# Side-chain changes in a minibinder against ribosome-binding factor A

A phenylalanine near the end of a helix is the most distinctive residue of this site on ribosome-binding factor A, from the Terrabacteria group. The site also spans charged helical surfaces and strands rich in threonine. The starting design, a 64-residue minibinder, met it with two helices.

Target sequence, possibly one domain of the protein: MPSHKIAKISSDIARVISEILFEDARDEILKSITITGCKVARDLSYAKVYFTSLRDMDRKSLVKEVNEASSFIRGEVANRLDLRHTPILEFVYDESIEYAKNIEDIIKEIHEGD

Starting binder sequence: QSRARRRRRARLIREAKKRYYDVLDEFLELKNSPESEADIDAIEIMLMILQELLRYILELEAAQ

Here is the predicted structure of the unmutated complex.
Amino acid sequence: MPSHKIAKISSDIARVISEILFEDARDEILKSITITGCKVARDLSYAKVYFTSLRDMDRKSLVKEVNEASSFIRGEVANRLDLRHTPILEFVYDESIEYAKNIEDIIKEIHEGD
Amino acid sequence: QSRARRRRRARLIREAKKRYYDVLDEFLELKNSPESEADIDAIEIMLMILQELLRYILELEAAQ
């Protein structure tokens, strides 16, 4: 599959999952998640879905909670996107978010140093 | 009065979600193909905006 089509499918999946979390999730933890990216295998068999959360909680517990909803979310993706095959979803925490959080901490330290 | 307040809140939630999705679309597109340091800075700013919008939406929903 061409790389630009994979990138579009990845963006579409990430966007749709965000909609599913807002509209269909009953869990307060799932509602506080921001989807930050998606990497899809070329054969559409598998996708890694990257996320972060507003909640300051144990990452292993958070990842476990989100992945327990993976089959439900996949079913909703299949209903909303016209794909030849809807990939199996694995949710992983977006480790790149920590540098953005550190920036806010640095700004606070500067203001408190005044 | 109560009914009007609930309709206003529902409209604010819908508008905030639309704005969240609009920023999310730009964020996801840019994060897949950053081309400069300005793009990296924009990605970080857009994430902050997304998190503030999400926080705002959750606060509005909790008030229902």

All structures and effects described here are model predictions, and none was checked by experiment. Each mutant was made from the running best, initially the starting design, and compared with it. Changes always refer to binder residues, and target residues are identified as such.

## Mutant 1: L24I and F27H

With L24I and F27H made together, binding was predicted to be much poorer. In the binder's first helix, L24 had lightly touched target R15, S18 and I35, while F27 had rested against target T36. No reliable pose was obtained for the mutant, so neither new contacts nor the share of each change could be assigned.

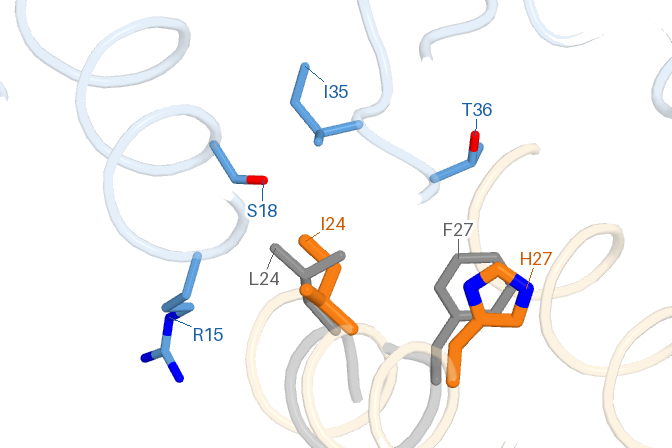
L24I and F27H near target R15, S18, I35 and T36, with old side chains in gray, new ones in orange and target residues in blue. These views use one predicted model apiece and draw its polar contacts as dashes; the discussion ignores those that don't recur across predictions.

## Mutant 2: F27H

Grafting F27H alone onto the running best loosened its predicted grip. Histidine only grazed target T36, although binder L47 gained contact with that threonine and binder L58 with target K31. The smaller, more polar ring probably covered T36 less well. The loss was milder than in mutant 1, suggesting that L24I had added to the damage there.

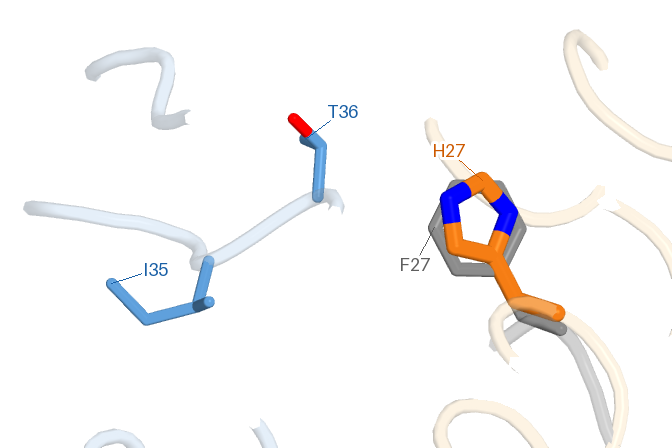
F27H beside target I35 and T36.

## Mutant 3: L28W

The call for L28W was a fall in predicted binding. Leucine, in the first helix, had packed against target A14 and T36. Tryptophan kept both, reached target I35 and G37, and hydrogen-bonded to the I35 backbone. These added contacts did not explain the decline, though the bulky ring may have fitted awkwardly between the target's helix and strand.

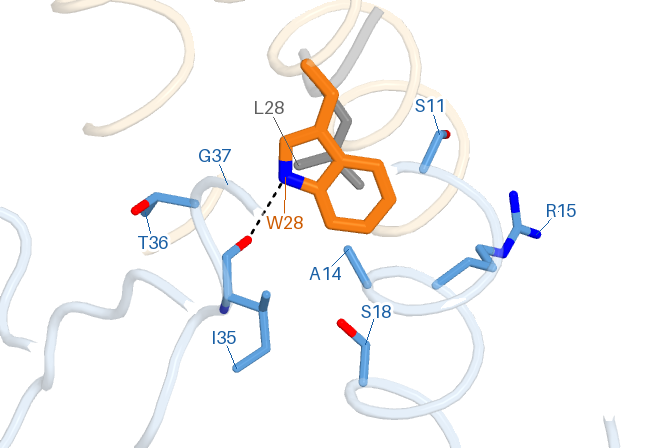
L28W among target A14, I35, T36 and G37.

## Mutant 4: Y20M

When Y20M was made, expected binding was much poorer. This first-helix tyrosine had lain against target F22 and hydrogen-bonded to target T34, linking a helix and a strand of the site. The mutant could not be placed with confidence. Methionine has neither a ring nor a hydroxyl, and either absence could have mattered.

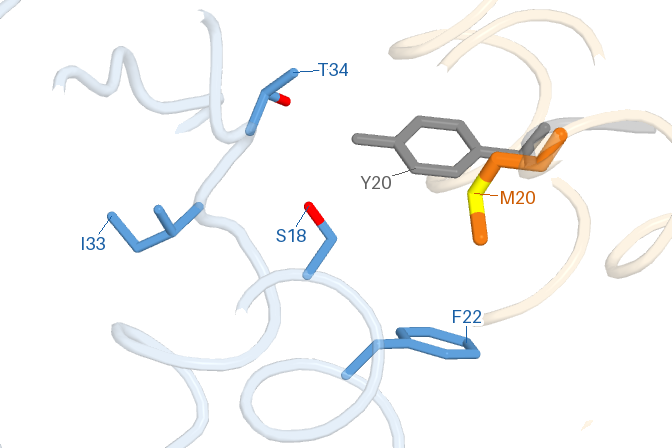
Y20M near target S18, F22, I33 and T34.

## Mutant 5: L50F

Introducing L50F greatly weakened the modelled grip on the target. Leucine, in the second helix, had packed against target T34, and no dependable pose emerged with phenylalanine. Since both residues are hydrophobic, the result pointed to shape: a rigid, larger ring may not have fitted over the threonine.

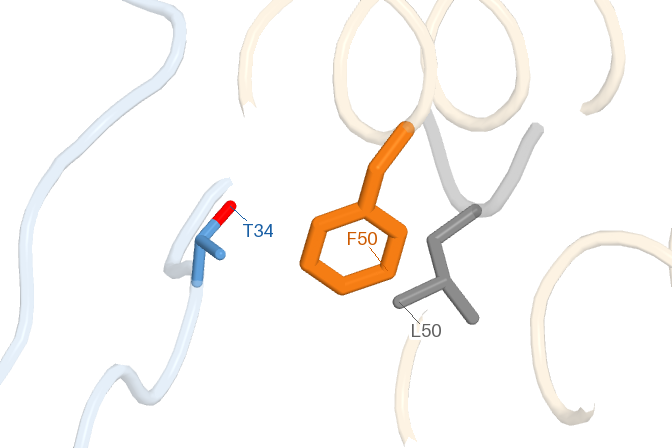
L50F beside target T34.

## Mutant 6: R55A

For R55A, predicted binding was essentially flat. The second-helix arginine had leaned on L54 in a target loop, which alanine scarcely reached, while binder K31 gained packing against target T36. The long, charged side chain appeared to contribute little on balance. The change was not retained.

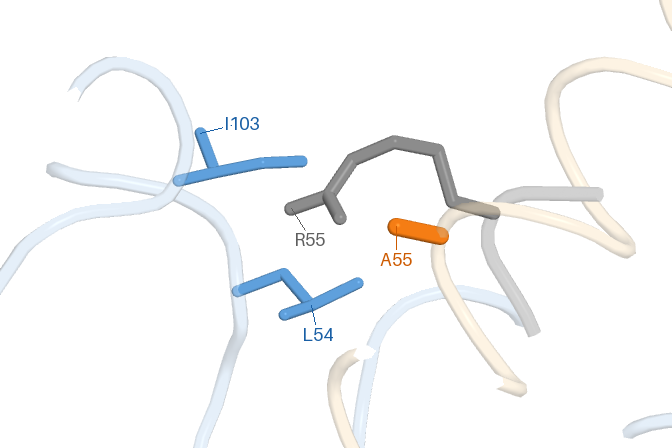
R55A near target L54 and I103.

## Mutant 7: Q51F

With Q51F in place, binding was likely to be poorer. Glutamine, in the second helix, had contacted target L54, and phenylalanine extended that contact to target T52 and S53. However, binder L50 lost its packing on target T34. The ring may have gained its new surface by displacing a more useful neighbor.

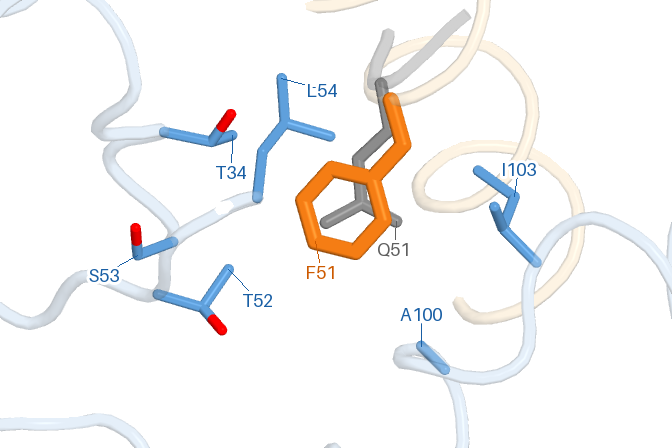
Q51F near target T34, T52, S53 and L54.

## Mutant 8: D41R

Grafting D41R onto the running best improved its predicted grip. Neither residue at this second-helix position touched the target consistently, and the only gain was binder L58 against target K31. That contact had also appeared in weaker mutants, so it was an insufficient explanation. The charge reversal may have acted through longer-range electrostatics or the binder's own structure. D41R was carried forward.

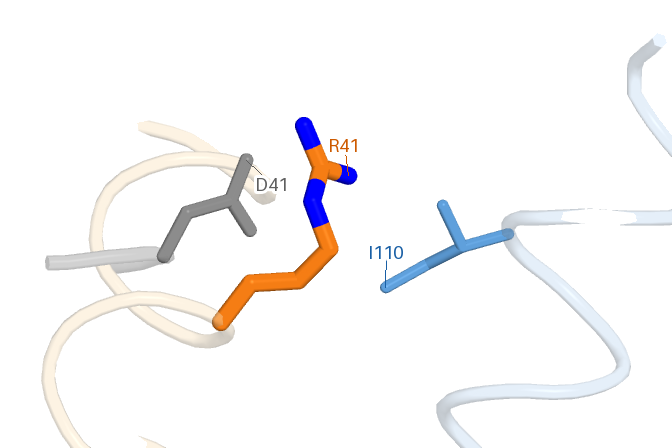
D41R with target I110.

## Mutant 9: E44I

The prediction for E44I was little change in binding. In the running best, this second-helix glutamate only brushed target A100 and I106. Isoleucine packed against A100, K101 and E104 on the target helix. A hydrophobic side chain could evidently sit there, but its closer contact brought no clear benefit, and the running best stayed as it was.

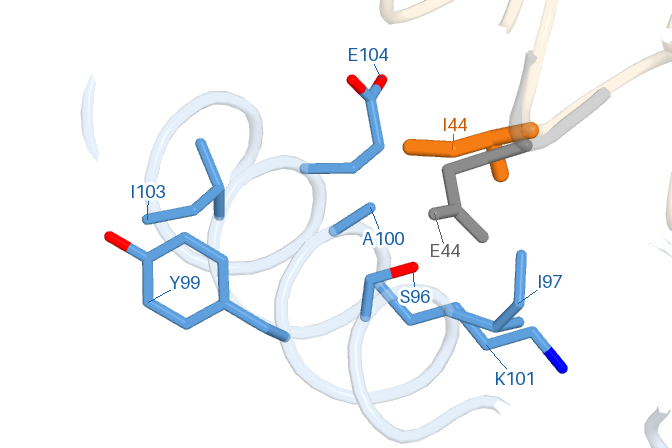
E44I against target A100, K101 and E104.

## Mutant 10: K17R and Y21L

When K17R and Y21L were combined, binding was predicted to be much better. Both lay in the first helix. Arginine kept the lysine's packing on target F22 and added a hydrogen bond to its backbone. Tyrosine had spread across target R15, S18, E19 and F22, whereas leucine packed against E19 and F22 and formed a backbone hydrogen bond with R15.

Binder K31 lost contact with target I97, as did binder L54 with target F22. The new hydrogen bonds and a more compact side chain may have seated the helix better, but the two changes were not tested separately. Both were carried forward.

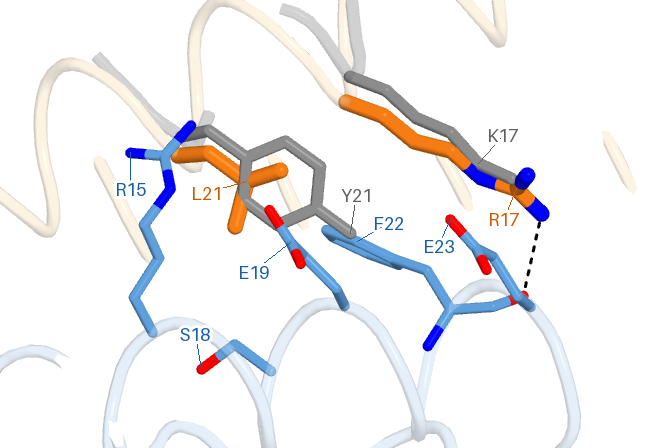
K17R and Y21L near target R15, S18, E19 and F22.

## Mutant 11: L24F and L28M

Adding L24F and L28M to the running best loosened its computed grip. Phenylalanine turned the light contacts of L24 into packing against target A14, R15 and I35. Methionine reached target A14 and G37 but gave up the leucine's contact with T36, and binder N32 gained a hydrogen bond to target S11. Crowding at position 24 or the uncovering of T36 could each have been responsible.

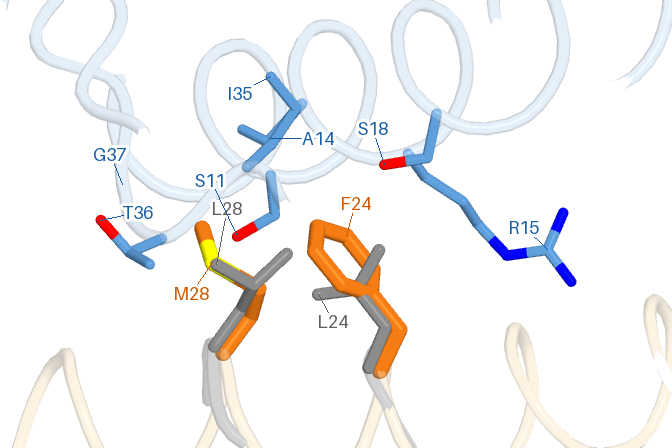
L24F and L28M near target A14, R15, I35, T36 and G37.

## Mutant 12: R11A, E44I and L47H

For R11A, E44I and L47H together, predicted binding was up. Position 11, in the first helix, made no stable target contact before or after. Isoleucine at 44 added target K101 to the glutamate's contact with A100. Histidine at 47, also in the second helix, kept the leucine's contact with target I97 while packing against and hydrogen-bonding to target T52. Binder F27 also gained contact with I97.

Pairing histidine with a threonine hydroxyl was a plausible source of the gain, particularly as E44I had been neutral on an earlier background. No mutant isolated L47H or R11A, however. All three changes were carried forward.

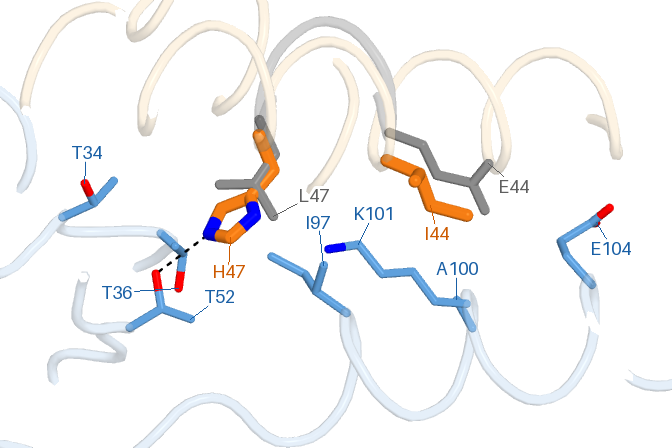
L47H and E44I near target T52, I97, A100 and K101.

## Mutant 13: R17M and K31D

With R17M and K31D made, binding was expected to be far poorer. Binder R17 had packed against target F22 and bonded to its backbone. Binder K31, in the first helix, had formed a salt bridge with target D94, a hydrogen bond to the target T36 backbone and a contact with target I97.

The mutant yielded no trustworthy pose. Methionine cannot donate the arginine's hydrogen bond, and aspartate would bring a like charge toward D94, so either change could have done the harm.

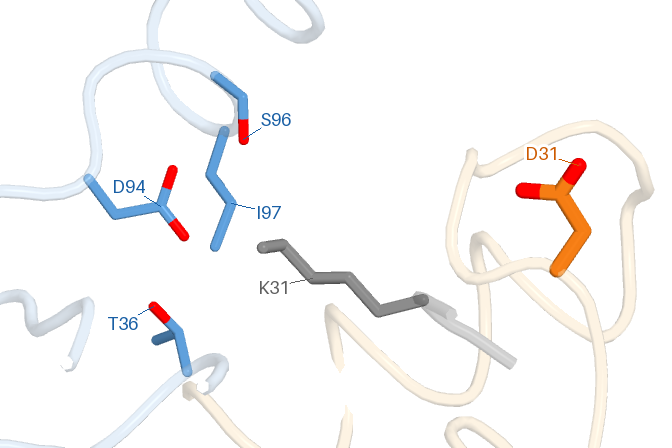
K31D near target T36, D94, S96 and I97, with the mutant laid onto the earlier design's pose.

## Mutant 14: Q51S

Grafting Q51S onto the running best left its predicted grip about the same. Serine kept only a trace of the glutamine's contact with target L54. Taken with Q51F, this suggested that the position tolerated a smaller side chain more readily than a bulky one. Glutamine was kept.

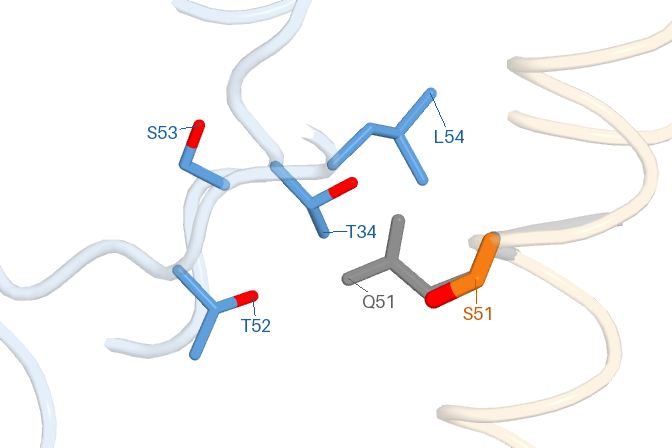
Q51S near target T34, T52, S53 and L54.

## Mutant 15: F27D

The call for F27D was a steep drop in predicted binding. Phenylalanine had covered target T36 and I97, whereas aspartate hardly reached T36. Binder L28 shifted from target T36 to S11, and binder K31 lost its salt bridge with target D94. A short, charged residue probably could not fill this hydrophobic space, and the neighboring contacts appeared to depend on it.

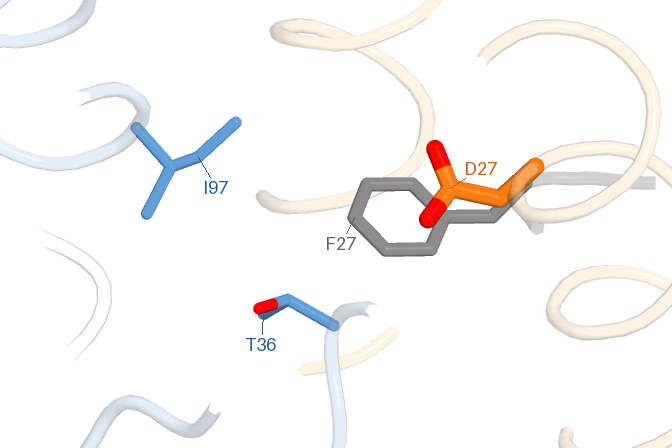
F27D beside target T36 and I97.

## Mutant 16: F27I and L58H

When F27I was paired with L58H, modelled binding was much poorer. Isoleucine lost target I97 and only skimmed T36. Histidine, late in the second helix, kept the leucine's packing on target K31 and added a hydrogen bond to its backbone.

Binder L28 again moved from target T36 to S11, binder Y20 lost its bond to target T34, and binder I44 left target K101. Hydrophobic character alone may have been insufficient at position 27, although L58H could have shared the blame.

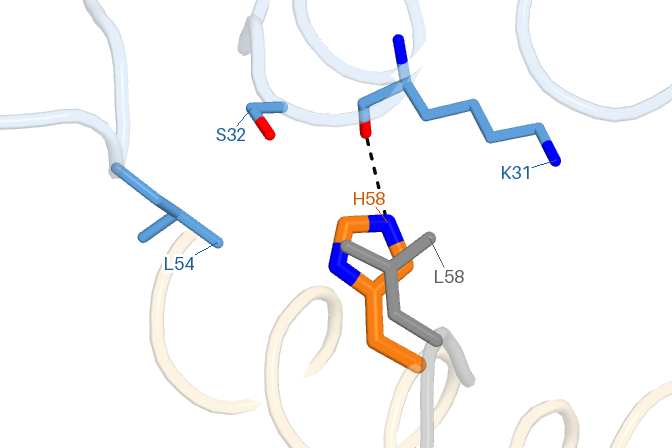
L58H near target K31, S32 and L54.

## Mutant 17: F27T and L58Q

Introducing F27T and L58Q weakened the expected grip. Threonine made no lasting target contact, leaving the phenylalanine's packing on target T36 and I97 unreplaced. Glutamine exchanged the leucine's packing for hydrogen bonds to target S32 and the target K31 backbone. Binder L28 once more slipped from target T36 to S11. The new bonds may have softened the loss of the ring, but their effect was not isolated.

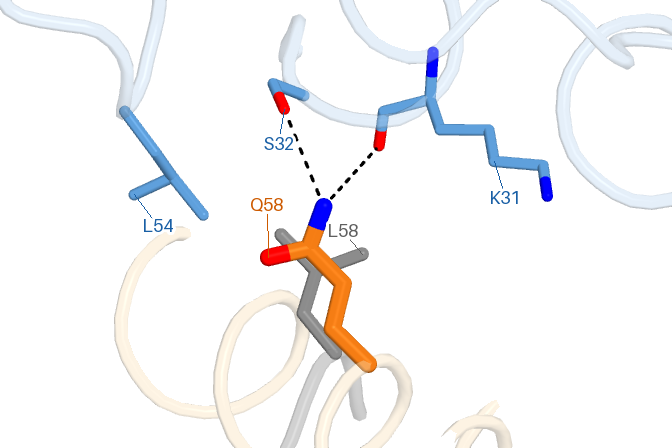
L58Q near target K31, S32 and L54.

## Mutant 18: L50S

For L50S, predicted binding was sharply down. Serine made only a glancing contact with target T34, which instead gained packing from binder L24 and a hydrogen bond from binder Q51. Binder R17 and L21 lost their hydrogen bonds to target F22 and R15, respectively. Together with L50F, this suggested that a leucine-sized side chain over T34 helped position the wider interface.

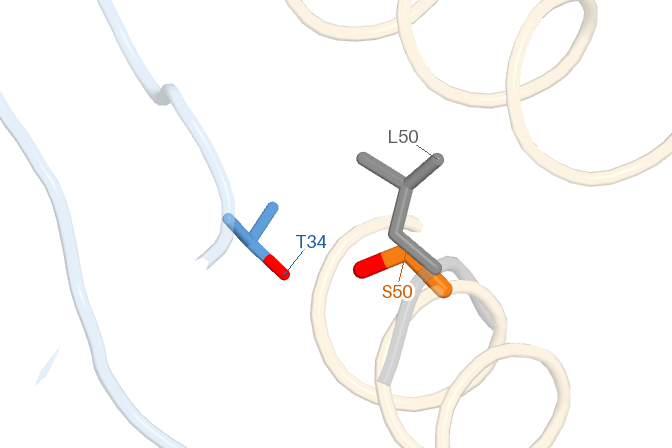
L50S beside target T34.

## Mutant 19: L24N

With L24N made, binding was likely to be poorer. Leucine had lightly touched target A14, R15, S18 and I35, while asparagine hydrogen-bonded to S18 and the I35 backbone. Binder L21 lost its backbone bond with target R15 and binder L58 left target K31, despite some new packing on target S18 and F22. The amide's bonds may not have repaid the cost of removing it from water and disturbing other contacts.

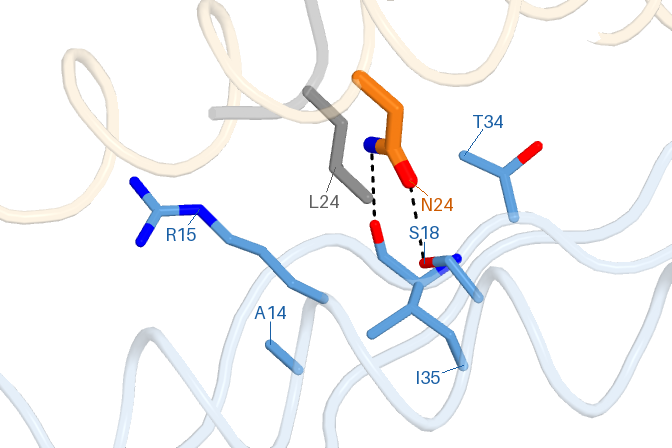
L24N near target A14, R15, S18, T34 and I35.

## The final design and the preferences of the site

Mutant 12 was the best design overall, carrying R11A, K17R, Y21L, D41R, E44I and L47H. It was predicted to bind far better than the starting design, and its interface was modelled with confidence.

Final binder sequence: QSRARRRRRAALIREARKRYLDVLDEFLELKNSPESEADIRAIIIMHMILQELLRYILELEAAQ

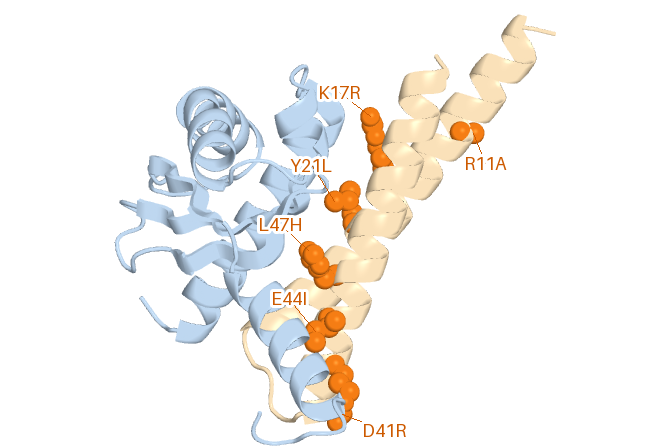
The final complex, with the target in pale blue, the binder in pale orange and side chains that differ from the start as orange spheres.

The predictions favored surrounding target F22 with binder R17, Y20 and L21: an arginine to bond to its backbone, a tyrosine that also reached target T34, and a compact hydrophobic neighbor. Along the target strand, they favored leucine at binder position 50 over T34, and phenylalanine at 27 with leucine at 28 over T36. Leucine also remained the preferred residue at 24, despite its light contacts.

Around this core, the favored design placed binder K31 opposite target D94, binder D25 opposite target R15 and binder H47 beside target T52. The support for K31 and H47 came only from combined changes, and D25 was never varied. Arginine was preferred to aspartate at binder position 41 without direct contact, while positions 44, 51 and 55 tolerated I, S and A, respectively.

The predictions argued against removing the aromatic side chain at 20 or the phenylalanine at 27, against either a ring or a small polar residue at 50, and against bulky rings at 28 and 51. Extra contacts and hydrogen bonds often accompanied weaker predicted binding, especially when the existing packing on target T34 or T36 was lost.